Our target was the guanine nucleotide exchange domain-containing protein of the translation elongation factor EF1B beta/delta subunit, from the TACK group of archaea: MDMAKMGLIYKINPREPGKETIDSIIYKIKEIAEELGGEFLDYKIEPIAFGLYSVTILVSVDESDEVFPSKFESNISNLGEVSSIENVGMTRL

Our starting binder was a nanobody of 117 residues: EVQLVESGGGLVQPGGSLRLSCVGSGRTISNRVMGWYRQAPGQEPEFLARIARDGTPGYADSVKGRFTISRDLAKSTVYLQMDYLKPEDTAVYYCNAVLLDQFSLAWGQGTQVTVSS

Co-folded model of the target and the binder:
């Protein structure tokens, strides 16, 4: 029984600079994805300016799970360490 | 440039085992999400197994308990150990890598597995 998975790609901007902020955000993203039934697969950290970084993440979710994107985005945007979250792409896995 | 080459396929009797290898160019495998899929004639491609960036494996229900994904980063190789093979496992097996920067997948050319008496 194979169910198609959708790879969702998000760009997340932290509110503050520093590696500790990035590590905290990544840790919380992994927990939230799992709690909502998704799978945290990959991430990439990119410098923006003046010690600020953005994080690009890849999560997978059942293609049929229509509510995961809104719940995930809401939970991540409500983290005090997060300035913004944006869905920047998707790929069928 | 990402290049993936599968090997290890062949003919095996029902109940047998095979280990597939997926060799990547340069550092293709290192810290990348990698997966195994298969496609039988006249059917859609089927997900089998995936290994996340941190090494955590995941499996399709249809193969859980029989197939095991693993990797050897020093050899730039991802493996699929297939045990208790059945005729319905007959297919071309593909590995892939997630190219996060390109929002896309890189695919190998595939290796044939045939399970028959």
């Amino acid at each position: 029984m194979d169910m198609a998975k959708m790879g969702l790609i998000y760009k997340i901007n932290p509110r503050e600079p520093g590696k500790e902020t990035i590590d905290s955000i990544i840790y919380k993203i992994k927990e939230i994805a799992e709690e909502l039934g998704g799978e945290f697969l990959d991430y990439k950290i990119e410098p923006i300016a003046f010690g600020l970084y953005s994080v690009t993440i890849l999560v997978s979710v059942d293609e049929s799970d229509e509510v995961f994107p809104s719940k995930f985005e809401s939970n991540i945007s409500n983290l005090g360490e997060v300035s913004s979250i944006e869905n920047v792409g998707m790929t069928r896995l | 440039e990402v290049q993936l080459v599968e090997s290890g396929g062949g003919l095996v009797q029902p109940g047998g085992s095979l280990r597939l290898s997926c060799v990547g160019s340069g550092r293709t495998i290192s810290n990348r999400v990698m997966g195994w899929y298969r496609q039988a004639p006249g059917q859609e491609p089927e997900f089998l197994a995936r290994i996340a960036r941190d090494g955590t494996p995941g499996y399709a229900d249809s193969v859980k308990g029989r197939f095991t994904i693993s990797r050897d980063l020093a050899k730039s190789t991802v493996y699929l150990q297939m045990d208790y093979l059945k005729p319905e496992d007959t297919a071309v097996y593909y590995c892939n890598a997630v190219l996060l920067d390109q929002f896309s997948l890189a695919w190998g050319q595939g290796t044939q597995v045939t399970v028959s008496s």

The site lay mostly on the target's strands, taking in I9 and the stretches from F40 to E46, T56 to L58 and V88 to L93. It offered hydrophobic side chains such as L41 and L58 alongside the charges of D42, K44 and E46. At the start, the nanobody's CDR1 and CDR2 met target L41 and D42, its framework Y37 rested on target L93, and its CDR3 spread from target K44 across to G89.

Structures and outcomes alike were computed, not measured, with each effect inferred from how a predictive model rated the interface. Residues were numbered sequentially along each chain, without an antibody scheme. Every mutant was built on, and compared with, the best design so far, which I'll call the reference.

The first mutant combined D101E, F103V and L105Q in CDR3, and predicted affinity increased. Binder L105 had only grazed the end of the target chain, whereas Q105 hydrogen-bonded to target T91 and the backbone of R92. E101 kept the salt bridge to target K44 without the aspartate's close approach to the like charge of target E46. The smaller V103 stayed against target I9 and G89, trading V88 for M90. The new hydrogen bonds offered an appealing explanation, but no replacement was isolated here. All three went into the new reference.

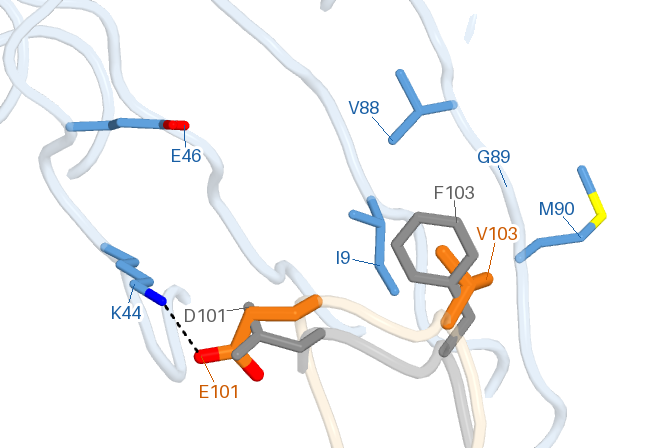
Binder replacements F103V and D101E near target I9, K44, E46, V88, G89 and M90, with old side chains in gray, new ones in orange and target residues in blue. The close-ups each come from a single predicted structure, whose polar contacts are dashed; a bond that most other predictions lack is treated as absent in the text.

With R50Y in CDR2, the modelled interaction got much weaker. The arginine had lain against target L41 and L93, a reminder that its long hydrocarbon stem can serve as a packing surface. Perhaps a rigid ring could not follow the same path, but the mutant could not be placed reliably on the target, so that remained a guess. R50 stayed.

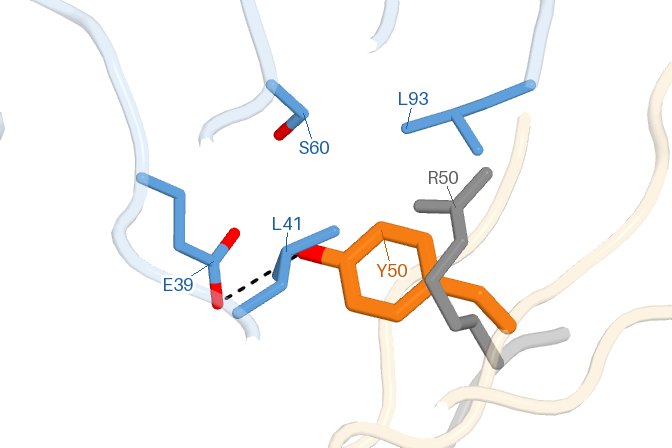
R50Y in the binder, shown with target E39, L41, S60 and L93.

Next came Q105P, which the calculation strongly disfavored. The glutamine had supplied hydrogen bonds to target T91 and the R92 backbone. Proline has no polar side chain to do that job, and it also restricts the backbone of the loop. Either could have mattered, though there was no trustworthy model of the complex to inspect. The reference kept its glutamine.

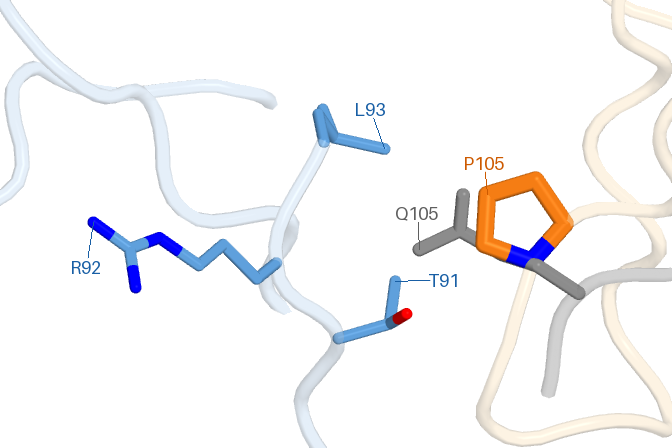
The binder's Q105P replacement beside target T91, R92 and L93.

L100I, in CDR3, outperformed the reference in silico. Leucine had touched target I9, Y43, T56 and L58, and isoleucine kept those neighbors while adding D42 and K44. The two side chains are isomers, so the gain probably came from shape, with a branch nearer the backbone sitting better on these strands. Binder E101 lost its packing and salt bridge with target K44 in the process, yet the mutant still came out ahead, and I100 was carried forward.

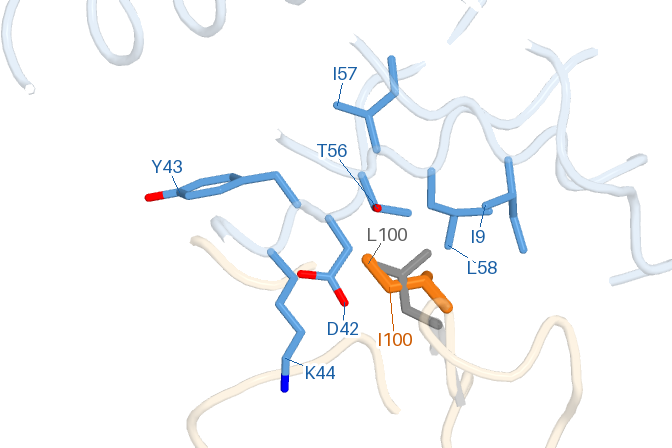
Binder L100I among target I9, D42, Y43, K44, T56, I57 and L58.

The pair N31D and A52L was expected to help. In CDR1, N31 had made only glancing contact with target D42, while D31 used its backbone to hydrogen-bond to target K44. In CDR2, position 52 still lay against target L41, now with a larger hydrophobic side chain. Meanwhile binder R50 let go of target L93, and binder R53 lost its backbone hydrogen bond to target L41 and its packing on Y43. Better burial of L41 or an acidic residue near K44 might have outweighed those losses. Both replacements joined the reference.

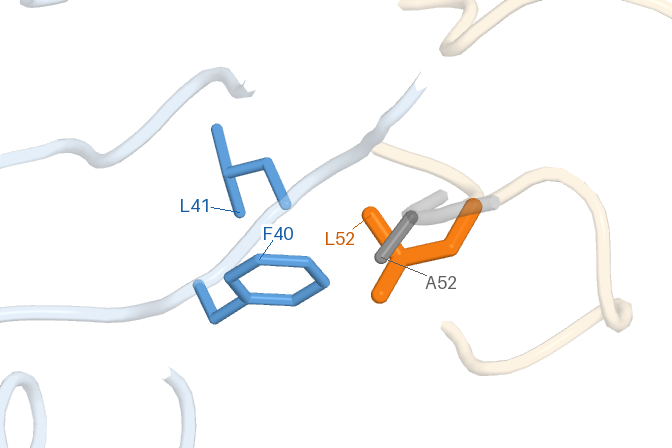
A52L in the binder, next to target F40 and L41.

S104G left predicted affinity essentially unchanged. Serine and glycine alike only brushed target T91, so there seemed to be little to lose at this CDR3 position. Elsewhere, binder E101 regained its salt bridge to target K44 while binder D31 lost its backbone hydrogen bond to the same lysine. With no clear advantage to glycine, the serine remained.

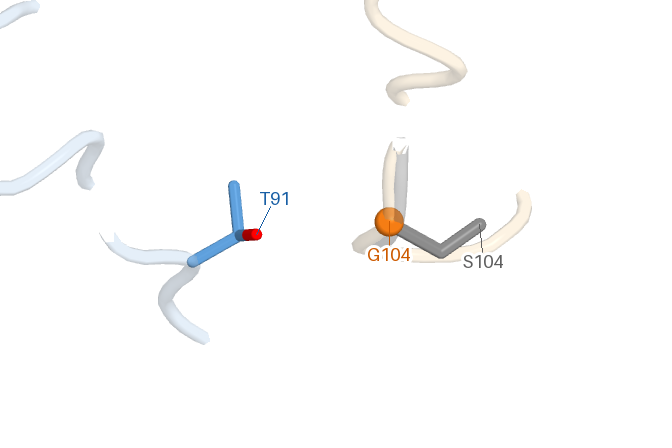
The binder's S104G replacement and target T91.

A mutant carrying D31E, V103Y and S104N underperformed badly in silico. E31 lacked the backbone hydrogen bond to target K44 and scarcely reached D42. Binder V103 had by now been covering target I9, V88, G89 and M90, but tyrosine retained only I9 and V88. N104 was as peripheral as the serine, and added contacts from binder I100 to target D42 and I57 did not rescue the design. A bulky ring may have suited the surface around target G89 poorly, although the blame could not be assigned to one replacement. None was kept.

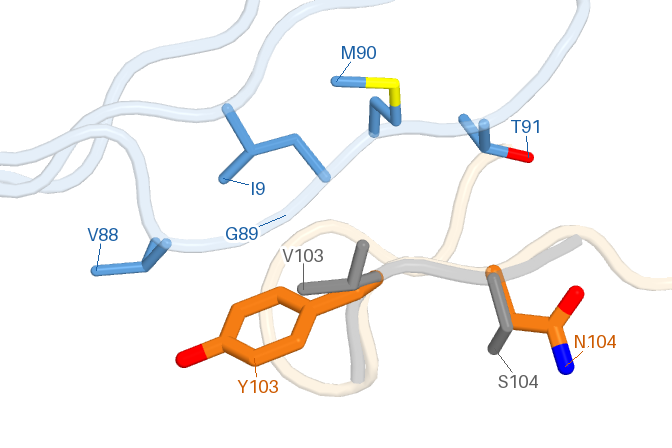
Binder V103Y and S104N with target I9 and the stretch from V88 to T91.

Predicted affinity fell sharply with R53W, V98Y and E101D together, and the reference stood. Binder R53 had formed a salt bridge with target D42 and a hydrogen bond to the Y43 backbone. Binder V98 had rested on target L58, while E101 hardly met target K44. The mutant gave no dependable binding geometry. Tryptophan could not have preserved the salt bridge, and tyrosine might have crowded target L58, but the individual costs were unknown.

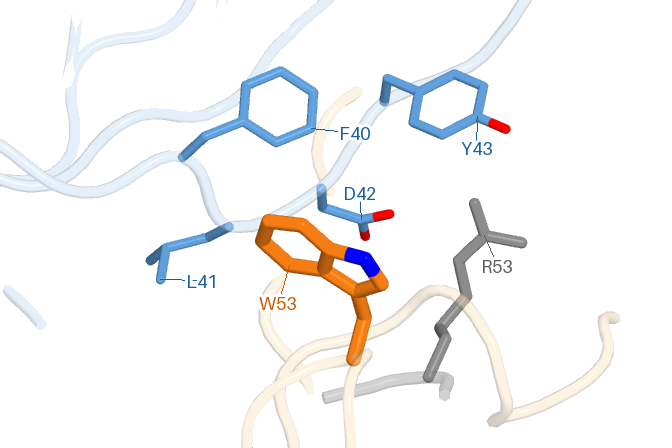
R53W in the binder, alongside target F40, L41, D42 and Y43.

I100Q on its own was expected to hurt a great deal. The isoleucine had nestled among target Y43, K44, T56 and L58, and with glutamine the binder's placement became uncertain. A polar amide is costly to bury without hydrogen-bonding partners, so I read this as a preference for hydrophobic packing at that spot. Isoleucine was retained.

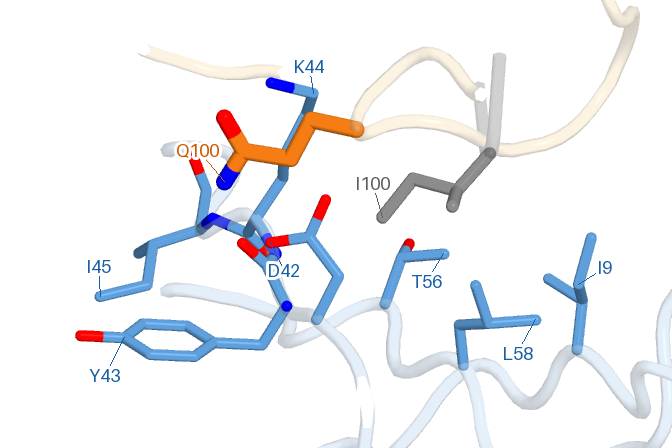
Binder I100Q laid onto the earlier design's pose, with target residues including I9, Y43, K44, T56 and L58.

The charge reversal D31R made the modelled interaction weaker and was not adopted. The backbone hydrogen bond to target K44 disappeared, and the arginine only skimmed target D42. That bond had also vanished with S104G at no net cost, so it was probably not the whole story. A positive charge in the neighborhood of the target's lysine may have contributed.

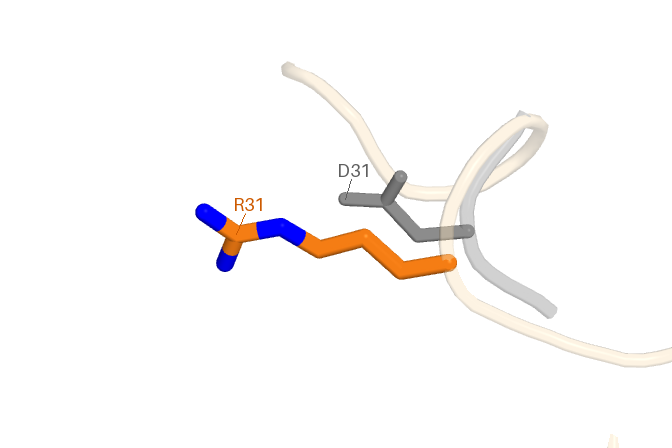
The binder's D31R replacement, with no target residue close enough to be drawn.

The calculation heavily disfavored L52F combined with R53L. In the reference, these CDR2 neighbors had matched adjacent target residues, leucine against L41 and arginine against D42, with the arginine also bonded to the target's Y43 backbone. No convincing complex emerged for the mutant, which was dropped. As with R53W, removing the positive charge was a plausible cause, but again it came in company, this time with a larger ring at binder position 52.

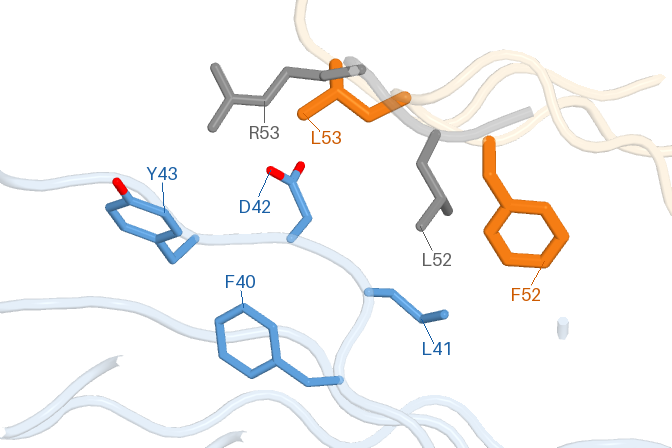
Binder R53L and L52F facing target F40, L41, D42 and Y43.

R50S produced a large decrease in predicted affinity. Binder R50 had still been leaning on target L41, and the serine mutant could not be positioned with any certainty. Now a large aromatic and a small polar residue had each fared poorly here as a lone replacement. That suggested a need for arginine's reach, flexibility or charge, though its modest contact did not explain so large an effect. The reference was unchanged.

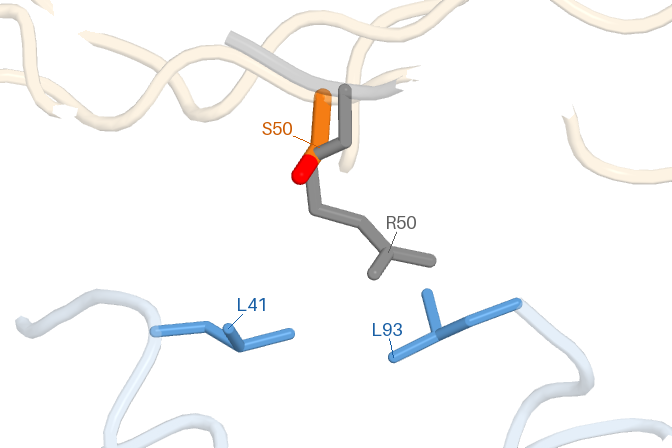
R50S in the binder, with target L41 and L93.

Then I100L restored the starting residue, and the modelled interaction became far weaker. Leucine shared the isoleucine's contacts with target Y43, T56 and L58, but touched I9 instead of K44. Binder D31 also lost its backbone hydrogen bond to that lysine. The comparison had now favored isoleucine in both directions and in different backgrounds, implying that hydrophobicity alone was not enough. I100 stayed in place.

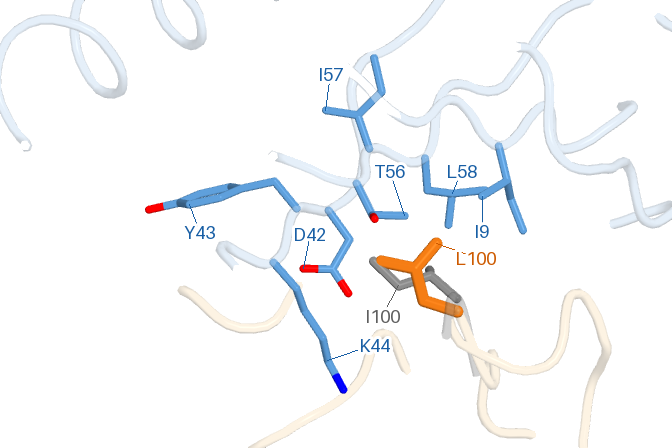
Binder I100L surrounded by target I9, D42, Y43, K44, T56, I57 and L58.

V98I, in CDR3, was favored by the calculation. Valine had reached target L58, and isoleucine, larger by one carbon, reached both L58 and L93. Binder I100 picked up target D42 as well, while the backbone hydrogen bond from binder D31 to target K44 was lost. The likeliest reading was that a small extension filled hydrophobic space while preserving valine's branched shape. This mutant became the reference.

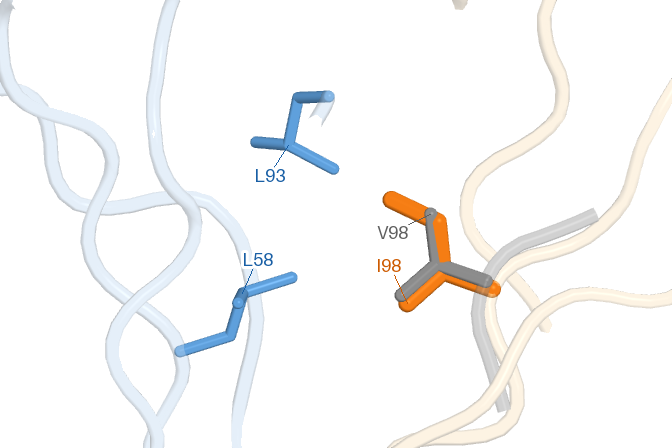
The binder's V98I replacement near target L58 and L93.

With R32N, R53K and P57T, the modelled interaction got stronger. Binder R32 had put a positive charge close to target K44, and asparagine exchanged that likely repulsion for a hydrogen bond. K53 preserved the arginine's salt bridge to target D42 and its hydrogen bond to the Y43 backbone. Binder position 57 had no consistent contact before or after. Elsewhere, binder V33 gained packing against target L41, and binder E101 came near the like charge of target E46. Position 32 offered the clearest chemical explanation, but it was not tested alone, and all three replacements were carried forward.

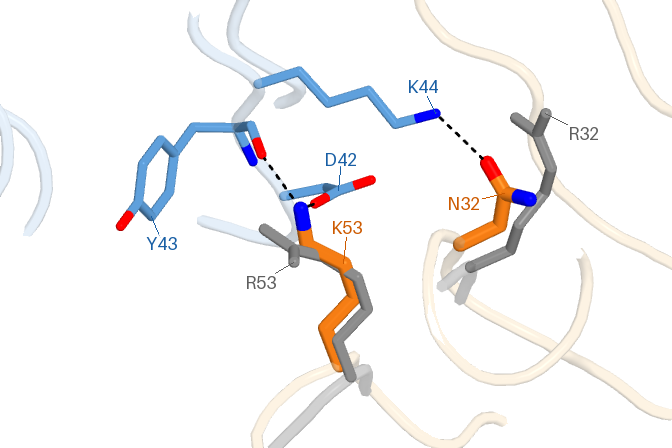
Binder R53K and R32N with target D42, Y43 and K44.

The combination of R50Y, L52I and E101R greatly underperformed in silico. Its contacts looked attractive: R101 formed a salt bridge with target E46 and a hydrogen bond to the I45 backbone, Y50 hydrogen-bonded to target E39, and both Y50 and I52 met target L41. Other contacts appeared too, including binder F47 against target L93. However, binder N32, I98 and V103 lost their respective contacts with target K44, L93 and I9. This exchange did not readily explain the size of the drop. R50Y was the natural suspect, having been strongly disfavored alone, and the whole set was discarded.

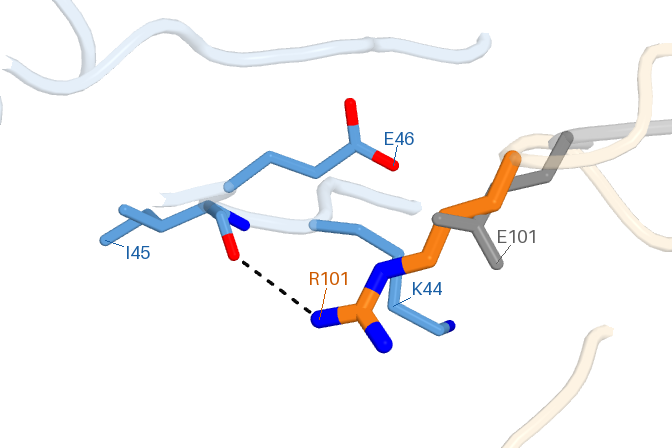
E101R in the binder, beside target K44, I45 and E46.

V33P paired with I100L was expected to hurt substantially, so the reference held. Proline kept the valine's contact with target D42 but lost L41, and neighboring binder N32 lost its hydrogen bond to target K44, perhaps because proline reshaped CDR1. L100 actually touched a broader patch than isoleucine had, adding target I9 and I57. Since leucine had already been disfavored there, either replacement could have been responsible. Touching more residues evidently did not guarantee a better prediction.

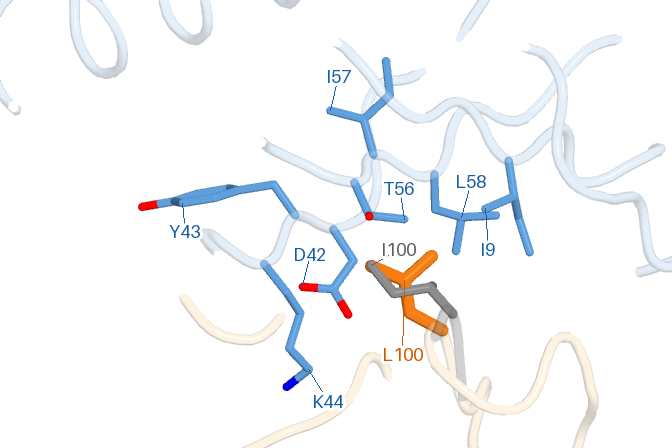
The binder's I100L replacement against target I9, D42 to K44 and T56 to L58.

The best design overall was therefore the one carrying N31D, R32N, A52L, R53K, P57T, V98I, L100I, D101E, F103V and L105Q. It far outperformed the starting nanobody in silico, and its interface was predicted with confidence. Here is its sequence: EVQLVESGGGLVQPGGSLRLSCVGSGRTISDNVMGWYRQAPGQEPEFLARILKDGTTGYADSVKGRFTISRDLAKSTVYLQMDYLKPEDTAVYYCNAILIEQVSQAWGQGTQVTVSS

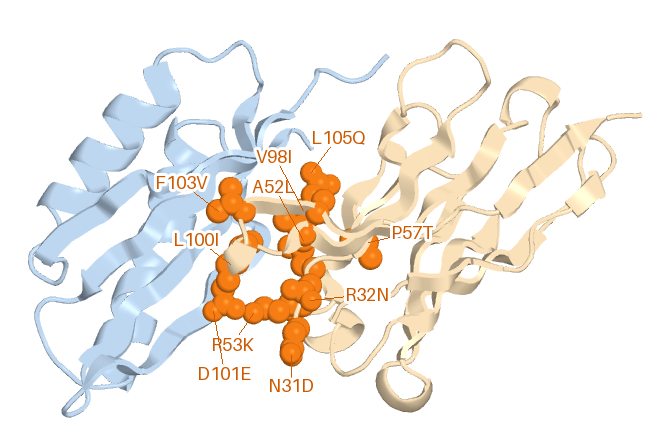
The whole final complex, with the target in pale blue, the binder in pale orange and side chains that differ from the start as orange spheres.

So what did this target want from a binder? Over its strands, the predictions favored branched hydrophobic side chains in CDR3: isoleucine at 100 against target Y43, K44, T56 and L58, and isoleucine at 98 against target L58 and L93. They also favored keeping binder R50 on target L41, and binder Q105 for hydrogen bonds to target T91 and R92. Each of those preferences had support from a single replacement.

Combined replacements suggested the rest. The favored designs had leucine at binder position 52 and valine at 33 by target L41, lysine or arginine at 53 opposite target D42, and a compact valine at 103 over target I9 and G89. Near target K44, the best design had an acidic D31 and a neutral, hydrogen-bonding N32.

The predictions argued against tyrosine or serine at binder position 50, glutamine or even leucine at 100, proline at 105 and arginine at 31. More tentatively, they argued against proline at 33, losing the positive charge at 53, and aromatic rings at 52, 98 or 103, where aliphatic side chains appeared to fit this surface better.